Reshaping a minibinder against the ribonuclease VapC

The target, VapC from Actinomycetes: MIYLDSSALVTLIAERTYAAELRHFLGLRPHRPQGTSTVGFVETVRALDRIGDFPSAMRTLTTEYTEVEVTARVRDRAARLPARVRTLDAIHIASAQVLGPALDCLVTYDKRLLEVARSVGLPAEAPGLA

The starting binder, 81 residues long: MSEEEEKELERLKAESNLIYEDFLERLIYLEKKRGIDVKGEARELHKMLFRAILSEDIEEVEEAIDEMIEFKAEIVEEVNQ

Backbone model:
């Protein structure tokens, strides 16, 4: 599974700076599931509402992306991450971690989340970002 | 859940991912070789995988594995006709 945080999803949906590079990266991985946390859905819809008019955003997300629910396992893993990790970043990291061998990579353009993901040994990508 | 049950659950989730990977490669091969649209099949396989991966119940993971194996057999049968 390719795990995308809200920054990656907004990049794709709102066609932000690295949208073409991200589409290319995803196109090299045909039929791989793409998804995010429950909080990722909420963050993405709210961010799109601030940017513009995206009336079907939640429907598109729930149709095309897998939801990694914030289960007790996710909650407990997120709570154990170092205190300097932001709460929502901890939930994204834990959601990616519970996928285990099914995780292909975590995709984010948030530099803090990217650094945390790499520091805990997750394969993390930001296509187009140097 | 006991430490032994957690280890068994992780083993079964790894097994489910290996079955998924093998079957997904077969679907991609069929798409490339025969021009068959496999989008629907890939989507169904993906749902079965995530039921296994996100489960905390060993029997539920075993059932999801069996369903993926049965689904693979059905697709192979349809393609050979």
């Amino acid at each position: 599974m390719i795990y995308l945080d809200s920054s990656a999803l907004v990049t794709l949906i709102a066609e932000r700076t690295y949208a073409a590079e991200l589409r290319h990266f995803l196109g090299l991985r045909p039929h791989r599931p793409q998804g995010t946390s429950t909080v990722g859905f909420v963050e993405t819809v709210r961010a799109l509402d601030r940017i513009g008019d995206f009336p079907s955003a939640m429907r598109t997300l729930t149709t095309e992306y897998t939801e990694v629910e914030v289960t007790a396992r996710v909650r407990d893993r997120a709570a154990r991450l170092p205190a300097r990790v932001r709460t929502l970043d901890a939930i994204h990291i834990a959601s990616a971690q519970v996928l285990g061998p099914a995780l292909d990579c975590l995709v984010t353009y948030d530099k803090r989340l990217l650094e945390v993901a790499r520091s805990v040994g997750l394969p993390a990508e930001a296509p187009g970002l140097a | 859940m006991s430490e032994e049950e957690e280890k068994e659950l992780e083993r079964l989730k790894a097994e489910s991912n290996l079955i998924y990977e093998d079957f997904l490669e077969r679907l991609i091969y069929l798409e490339k070789k025969r021009g068959i649209d496999v989008k629907g099949e890939a989507r169904e396989l993906h749902k079965m995988l995530f039921r296994a991966i996100l489960s905390e119940d060993i029997e539920e993971v075993e059932e999801a594995i069996d369903e993926m194996i049965e689904f693979k057999a059905e697709i192979v049968e349809e393609v050979n006709q």

The site spanned the target's His31–Arg32–Pro33 loop, strand residues Met1 and Thr66, and a patch formed by Leu99, Pro101 and Ala102, with Arg73 nearby. The binder faced it with its first two helices. Every structure and outcome here was computed by prediction, and none was measured. Each candidate added replacements to the working design, the best binder up to that point.

1. My read on I53V+E56L: probably a loss in predicted affinity. In the binder's second helix, Ile53 had rested on the target's Leu99 and Ala102, while loop residue Glu56 grazed its Thr71 and Arg73. The candidate could not be placed reliably, leaving the cause open.

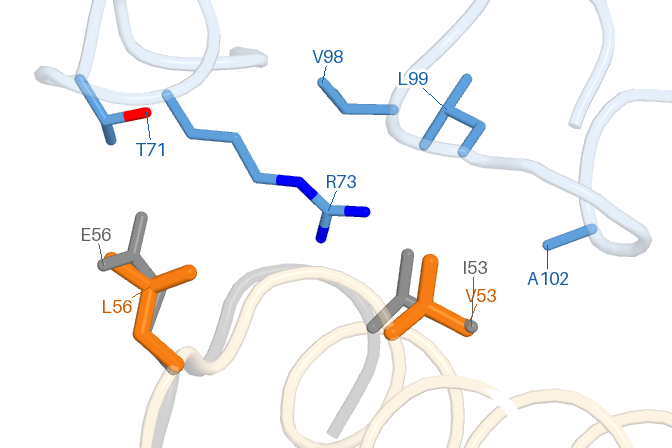
I53V+E56L near target Thr71, Arg73, Leu99 and Ala102, with old side chains gray, new ones orange and target residues blue. Throughout, dashed lines are the polar contacts of just the one model drawn; the description keeps to bonds found in a majority of the models.

2. With Y20Q+A42N+R43M, predicted binding stayed put. Gln20 traded the target's Pro33 for Arg32, Asn42 hydrogen-bonded to its His31 backbone, and Met43 met its Thr63 and Glu64. Binder Asn17 lost hold of target Pro101 and Ala102, perhaps cancelling those gains.

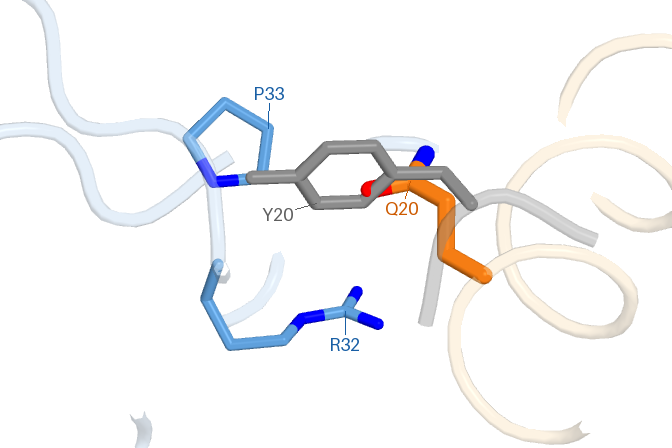
Y20Q beside target Arg32 and Pro33, with the old binder overlaid on the new pose.

3. Against the working design, K13L+F50M was predicted to be far better. Leu13, in the first helix, removed a positive charge near the target's Arg73, plausibly relieving repulsion. Flexible Met50 kept the target's Thr66 and Leu99 but gave up its Met1 and Pro33. Both replacements were carried forward, though neither can be credited alone.

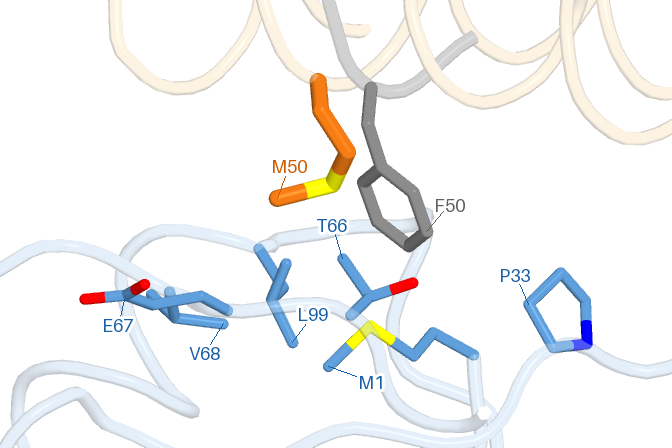
F50M among target Met1, Pro33, Thr66 and Leu99.

4. Y20F+H46N probably cost some predicted affinity. Phe20 sat more closely on the target's Pro33. In the second helix, Asn46 preserved histidine's hydrogen bond to target Thr66 but no longer packed against that residue, which may have mattered in this pose.

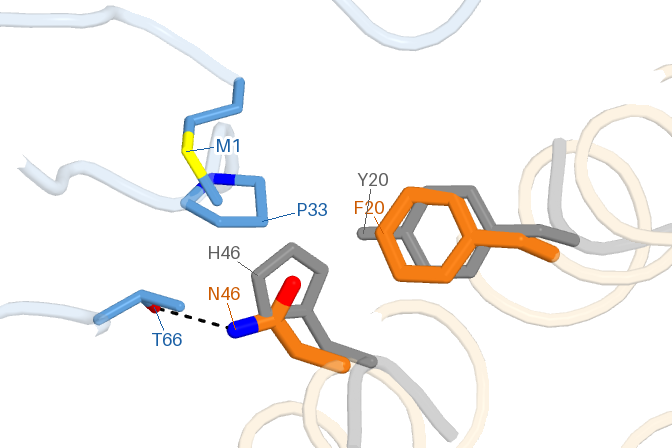
H46N+Y20F near target Met1, Pro33 and Thr66.

5. For L13G+H46Q, modelled binding fell sharply. Gly13 had no lasting contact, and Gln46 kept the target's Pro33 while losing Thr66 entirely. Glycine also tends to destabilize helices, so either replacement could have contributed.

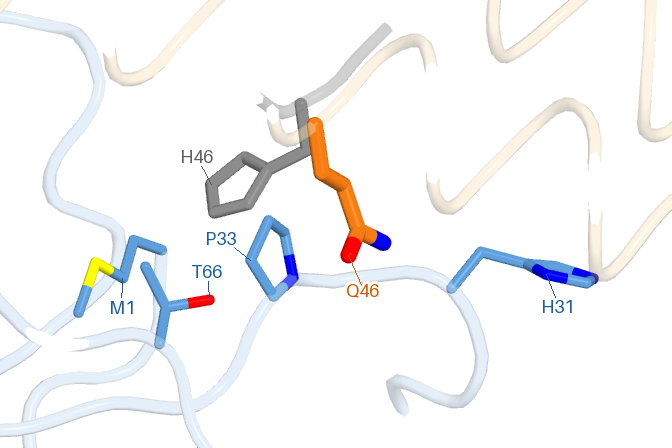
H46Q near target His31, Pro33 and Thr66.

6. Next to the working design, I28V+L49V+I53F was predicted to be far worse. Binder Ile28 had touched target His31, Leu49 had brushed Ala102, and Ile53 had leaned on Leu99. No dependable pose emerged, as with the earlier candidate that replaced Ile53, hinting that its shape mattered.

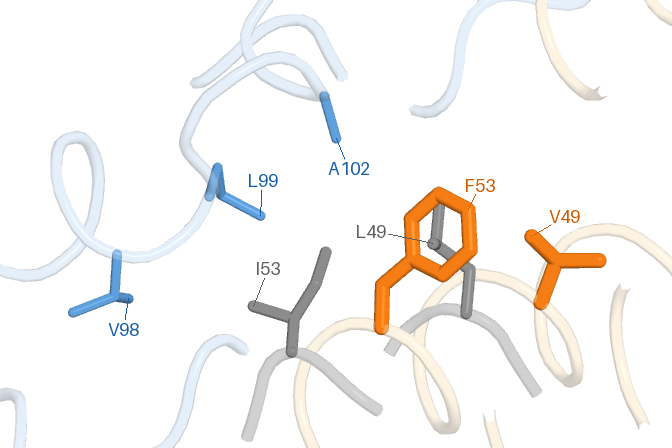
I53F+L49V near target Val98, Leu99 and Ala102.

7. I read N17I+H46T as a large loss in predicted affinity. Ile17, in the first helix, still covered the target's Pro101 and Ala102, but its hydrocarbon side chain could not hydrogen-bond to the Pro101 backbone. Thr46 lost both target Pro33 and the bond to Thr66.

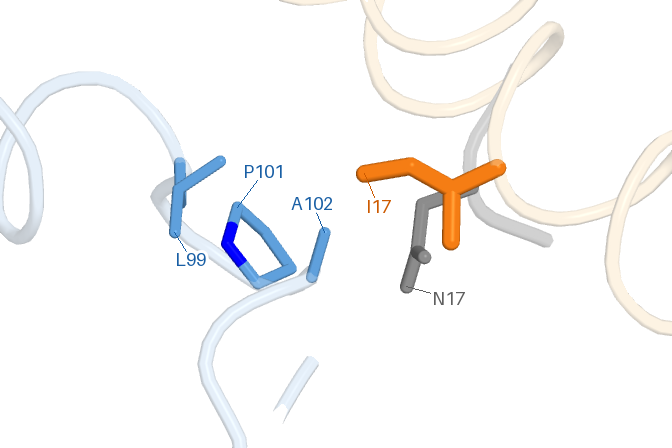
N17I beside target Leu99, Pro101 and Ala102.

8. With Y20K+E56Q, predicted binding dropped steeply. Lys20 put a positive charge beside the target's Arg32, a likely source of repulsion. Gln56 hydrogen-bonded to target Arg73 in place of the Ala72 backbone. The binder also shifted, pulling its His46 off target Thr66.

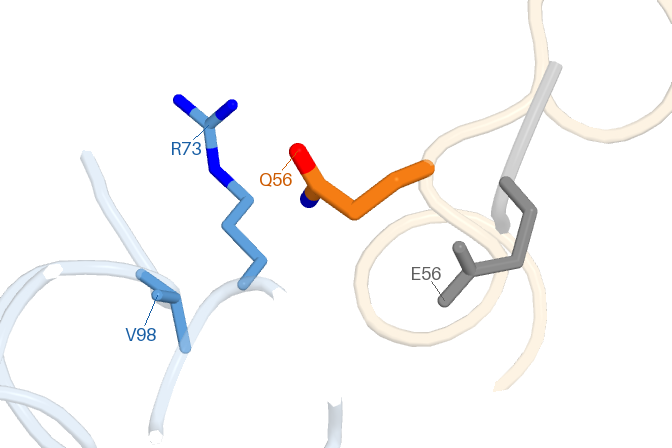
E56Q near target Arg73 and Val98, with the old binder overlaid on the new pose.

9. N17E+E21L came out far worse than the working design in the prediction. Glu17, unable to donate a hydrogen bond when charged, lost the one to the target's Pro101 backbone. A helical turn along, Leu21 gave up the salt bridge to target Arg32.

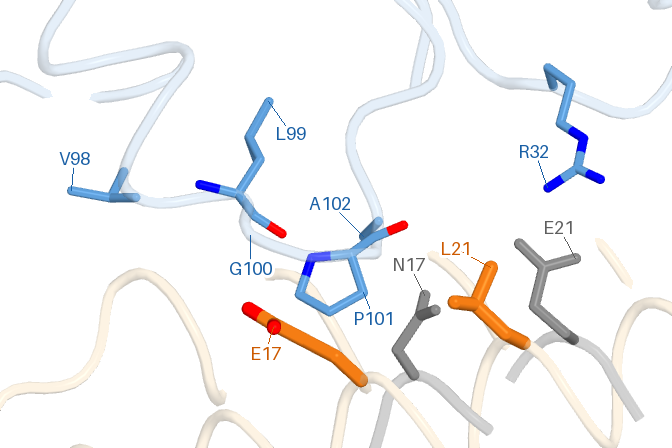
N17E+E21L near target Arg32, Pro101 and Ala102.

10. My read on H46Y+S55Y: probably a large loss in computed affinity. Tyrosines replaced binder His46, which had sat against the target's Pro33 and Thr66, and loop residue Ser55, at the fringe of its Arg73. Crowding was possible, but the model offered no trustworthy pose to check.

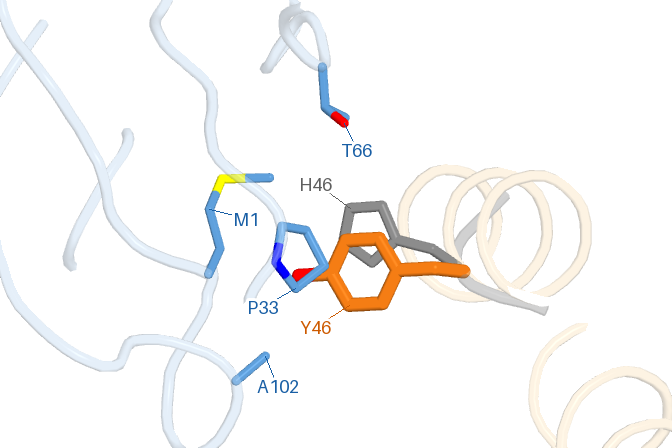
H46Y near target Met1, Pro33 and Thr66.

11. For N17H+L24F+I28L, predicted binding went down. His17 kept the bond to the target's Pro101 backbone, and Phe24 pressed closer to its His31 and Arg32, while Leu28 loosened from His31. Binder Ile53 and Leu54 lost contacts with target Arg73 and Thr71, possibly outweighing the added packing.

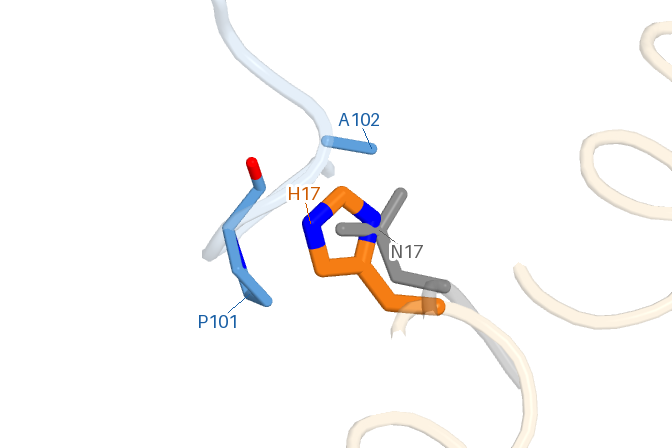
N17H beside target Pro101 and Ala102.

12. Compared with the working design, E31K+L54I+E56D was predicted to be far worse. Lys31 lost glutamate's light contact with target His31, and Ile54 drew back from target Thr71. The shorter Asp56 touched target Arg73 but no longer bonded to the Ala72 backbone, suggesting that reach mattered.

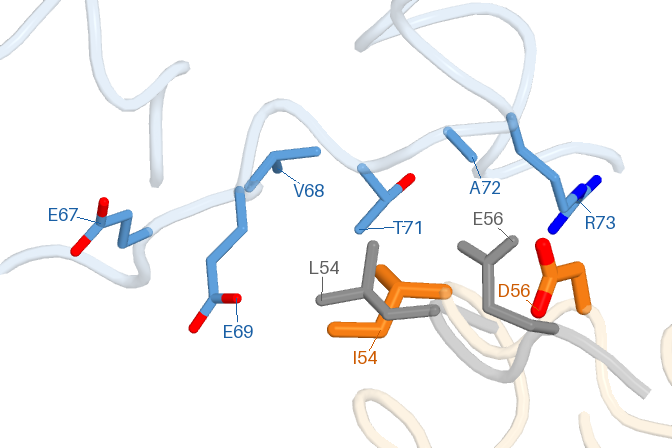
E56D+L54I near target Thr71, Ala72 and Arg73.

13. L24H+H46N+L49Y probably brought a gain in predicted affinity. His24 settled against the target's His31 and Arg32, Asn46 hydrogen-bonded to its His31 backbone instead of Thr66, and Tyr49 laid its ring on its Pro33. The binder shifted, bringing Leu13 onto target Leu99 and Pro101. H46N had also appeared in a losing candidate, so its value may depend on its neighbors. All three replacements joined the working design.

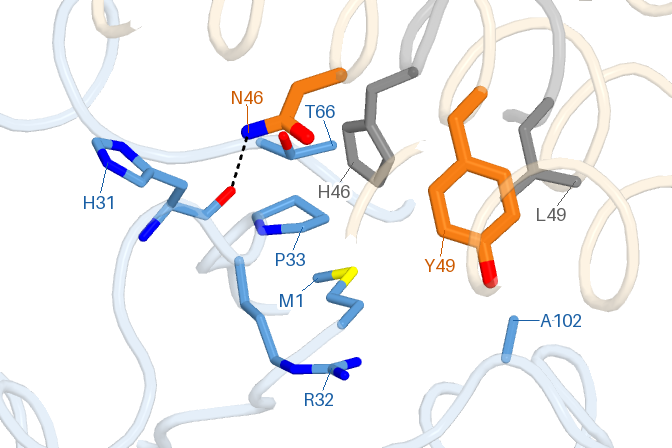
H46N+L49Y near target His31, Arg32, Pro33 and Thr66.

14. With M1K+N46K, modelled binding declined. Binder Lys1 still touched the target's Arg73, now pairing two positive side chains. Lys46 kept target Pro33 but lost the bond to the His31 backbone, and binder Asn17 left target Pro101.

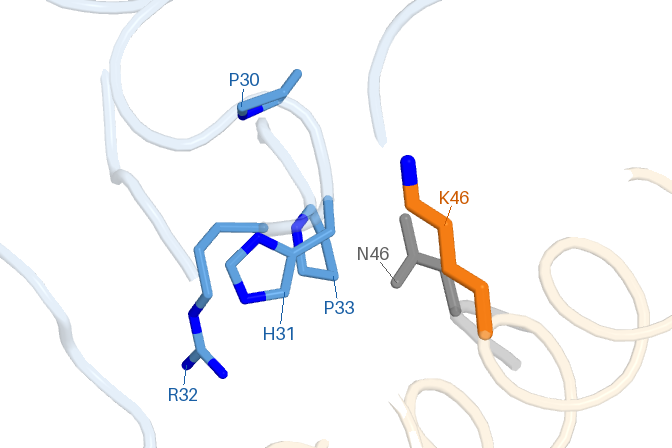
N46K beside target His31, Arg32 and Pro33.

15. Against the working design, E21L+V38T was predicted to be far worse. Leu21 lost the salt bridge to target Arg32, and Thr38, in a binder loop, came off target His31. Both candidates containing E21L fell steeply, suggesting that the bridge outweighed any repulsion from the target's nearby Asp104.

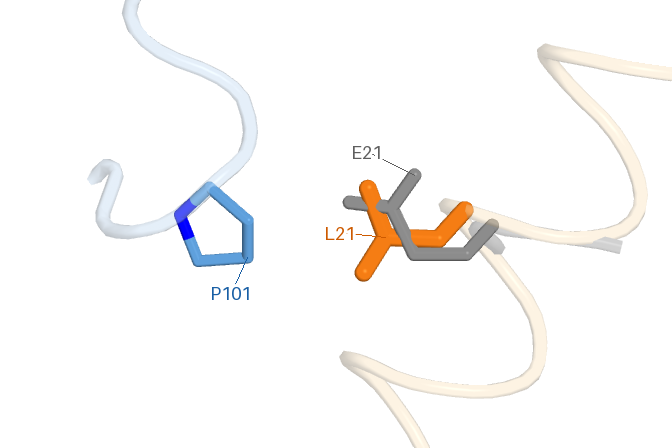
E21L with target Pro101, the old binder overlaid on the new pose.

16. I read E31S+V38Y+M50W as a large loss in predicted affinity. Binder Glu31 and Val38 had both contacted target His31, while Met50 lay among the target's Met1, Pro33 and Thr66. The larger rings may not have fitted, but without a reliable pose that remained a guess.

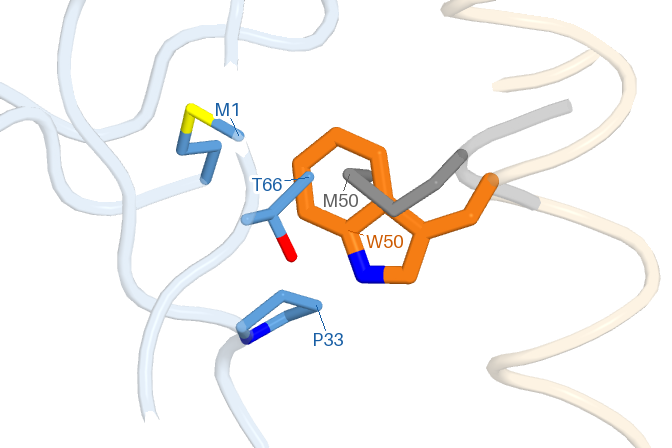
M50W among target Met1, Pro33 and Thr66.

17. For S2T+Y20F, predicted binding held steady. Neither serine nor threonine at binder position 2 made lasting contact. Phe20 leaned more firmly on the target's Pro33, and the tyrosine hydroxyl appeared dispensable in this setting.

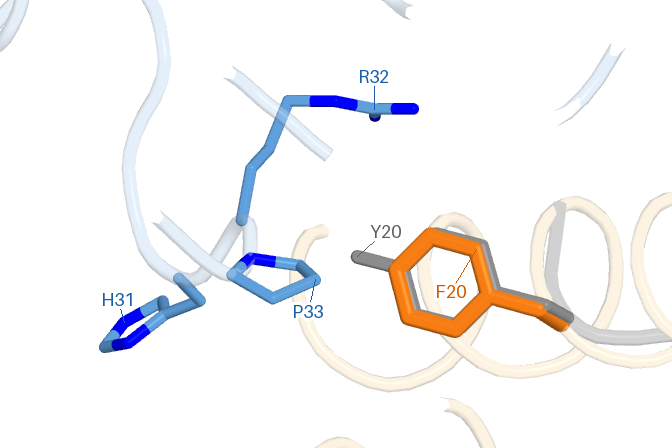
Y20F near target His31, Arg32 and Pro33.

18. L13K+A14L+N17H was predicted to match the working design. Lys13 left the target's Leu99 and Pro101 and restored the like charge near its Arg73. His17 touched target Pro101 without a hydrogen bond. Leu14 added packing on that proline, which may have compensated.

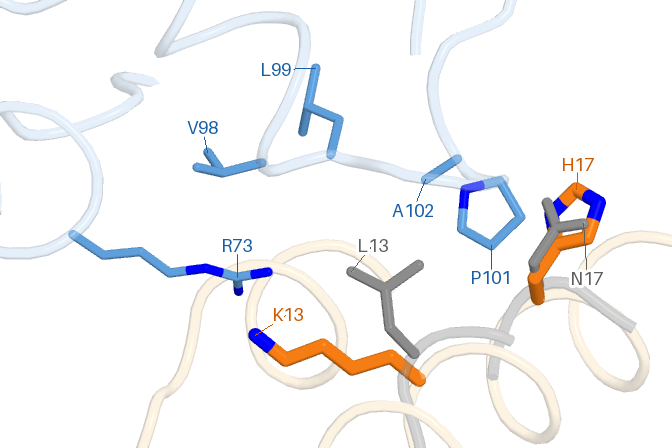
L13K+N17H near target Arg73, Leu99 and Pro101.

19. My read on N17H+D66N: probably no real difference in predicted affinity. Position 66, in the binder's third helix, had no lasting target contact before or after. His17 stayed on the target's Pro101 without the backbone bond, so that bond seemed optional when histidine filled the space.

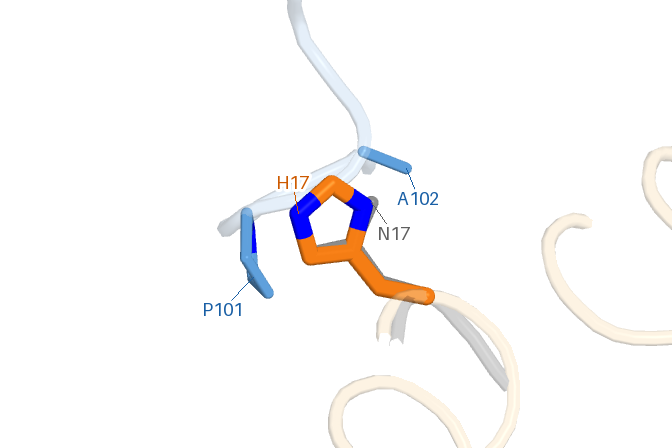
N17H beside target Pro101 and Ala102.

The best design overall was candidate 13, carrying K13L+L24H+H46N+L49Y+F50M. It had a confidently modelled interface and was predicted to bind far better than the start.

Its sequence: MSEEEEKELERLLAESNLIYEDFHERLIYLEKKRGIDVKGEARELNKMYMRAILSEDIEEVEEAIDEMIEFKAEIVEEVNQ

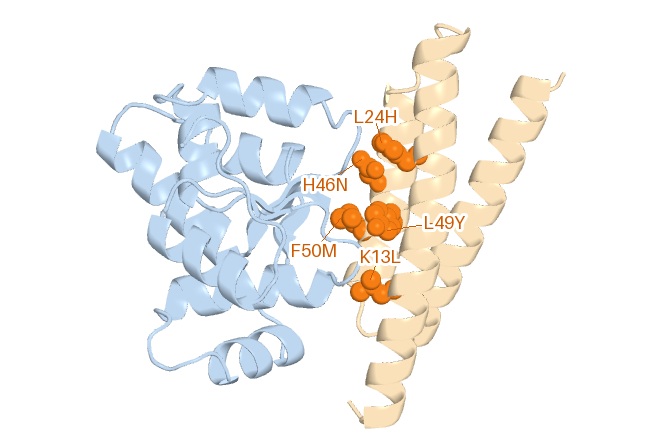
The final complex, with the target pale blue, the binder pale orange and side chains that differ from the start shown as orange spheres.

The predictions favored a binder that wrapped the target's His31–Arg32–Pro33 loop. Glu21 supplied the negative charge for Arg32, while His24, Glu31, Val38 and Ala42 surrounded His31. A compact hydrogen-bonding side chain at position 46 and an aromatic ring at 49 completed that grip, with Asn46 favored in the company of His24 and Tyr49.

On the target's Leu99–Pro101–Ala102 patch, the models favored hydrophobic Leu13 and Ile53, plus asparagine or histidine at 17. Lysine at 13 was tolerated alongside Leu14 and His17. Flexible Met50 suited the target's Met1, Pro33 and Thr66, while binder Leu54 and Glu56 reached its Val68, Thr71 and Arg73.

The predictions generally argued against removing the acid at 21, adding lysines beside the target's arginines, putting tyrosine at 46 or tryptophan at 50, and altering Ile53 or Glu56. Because every candidate combined replacements, these preferences are inferences about individual positions.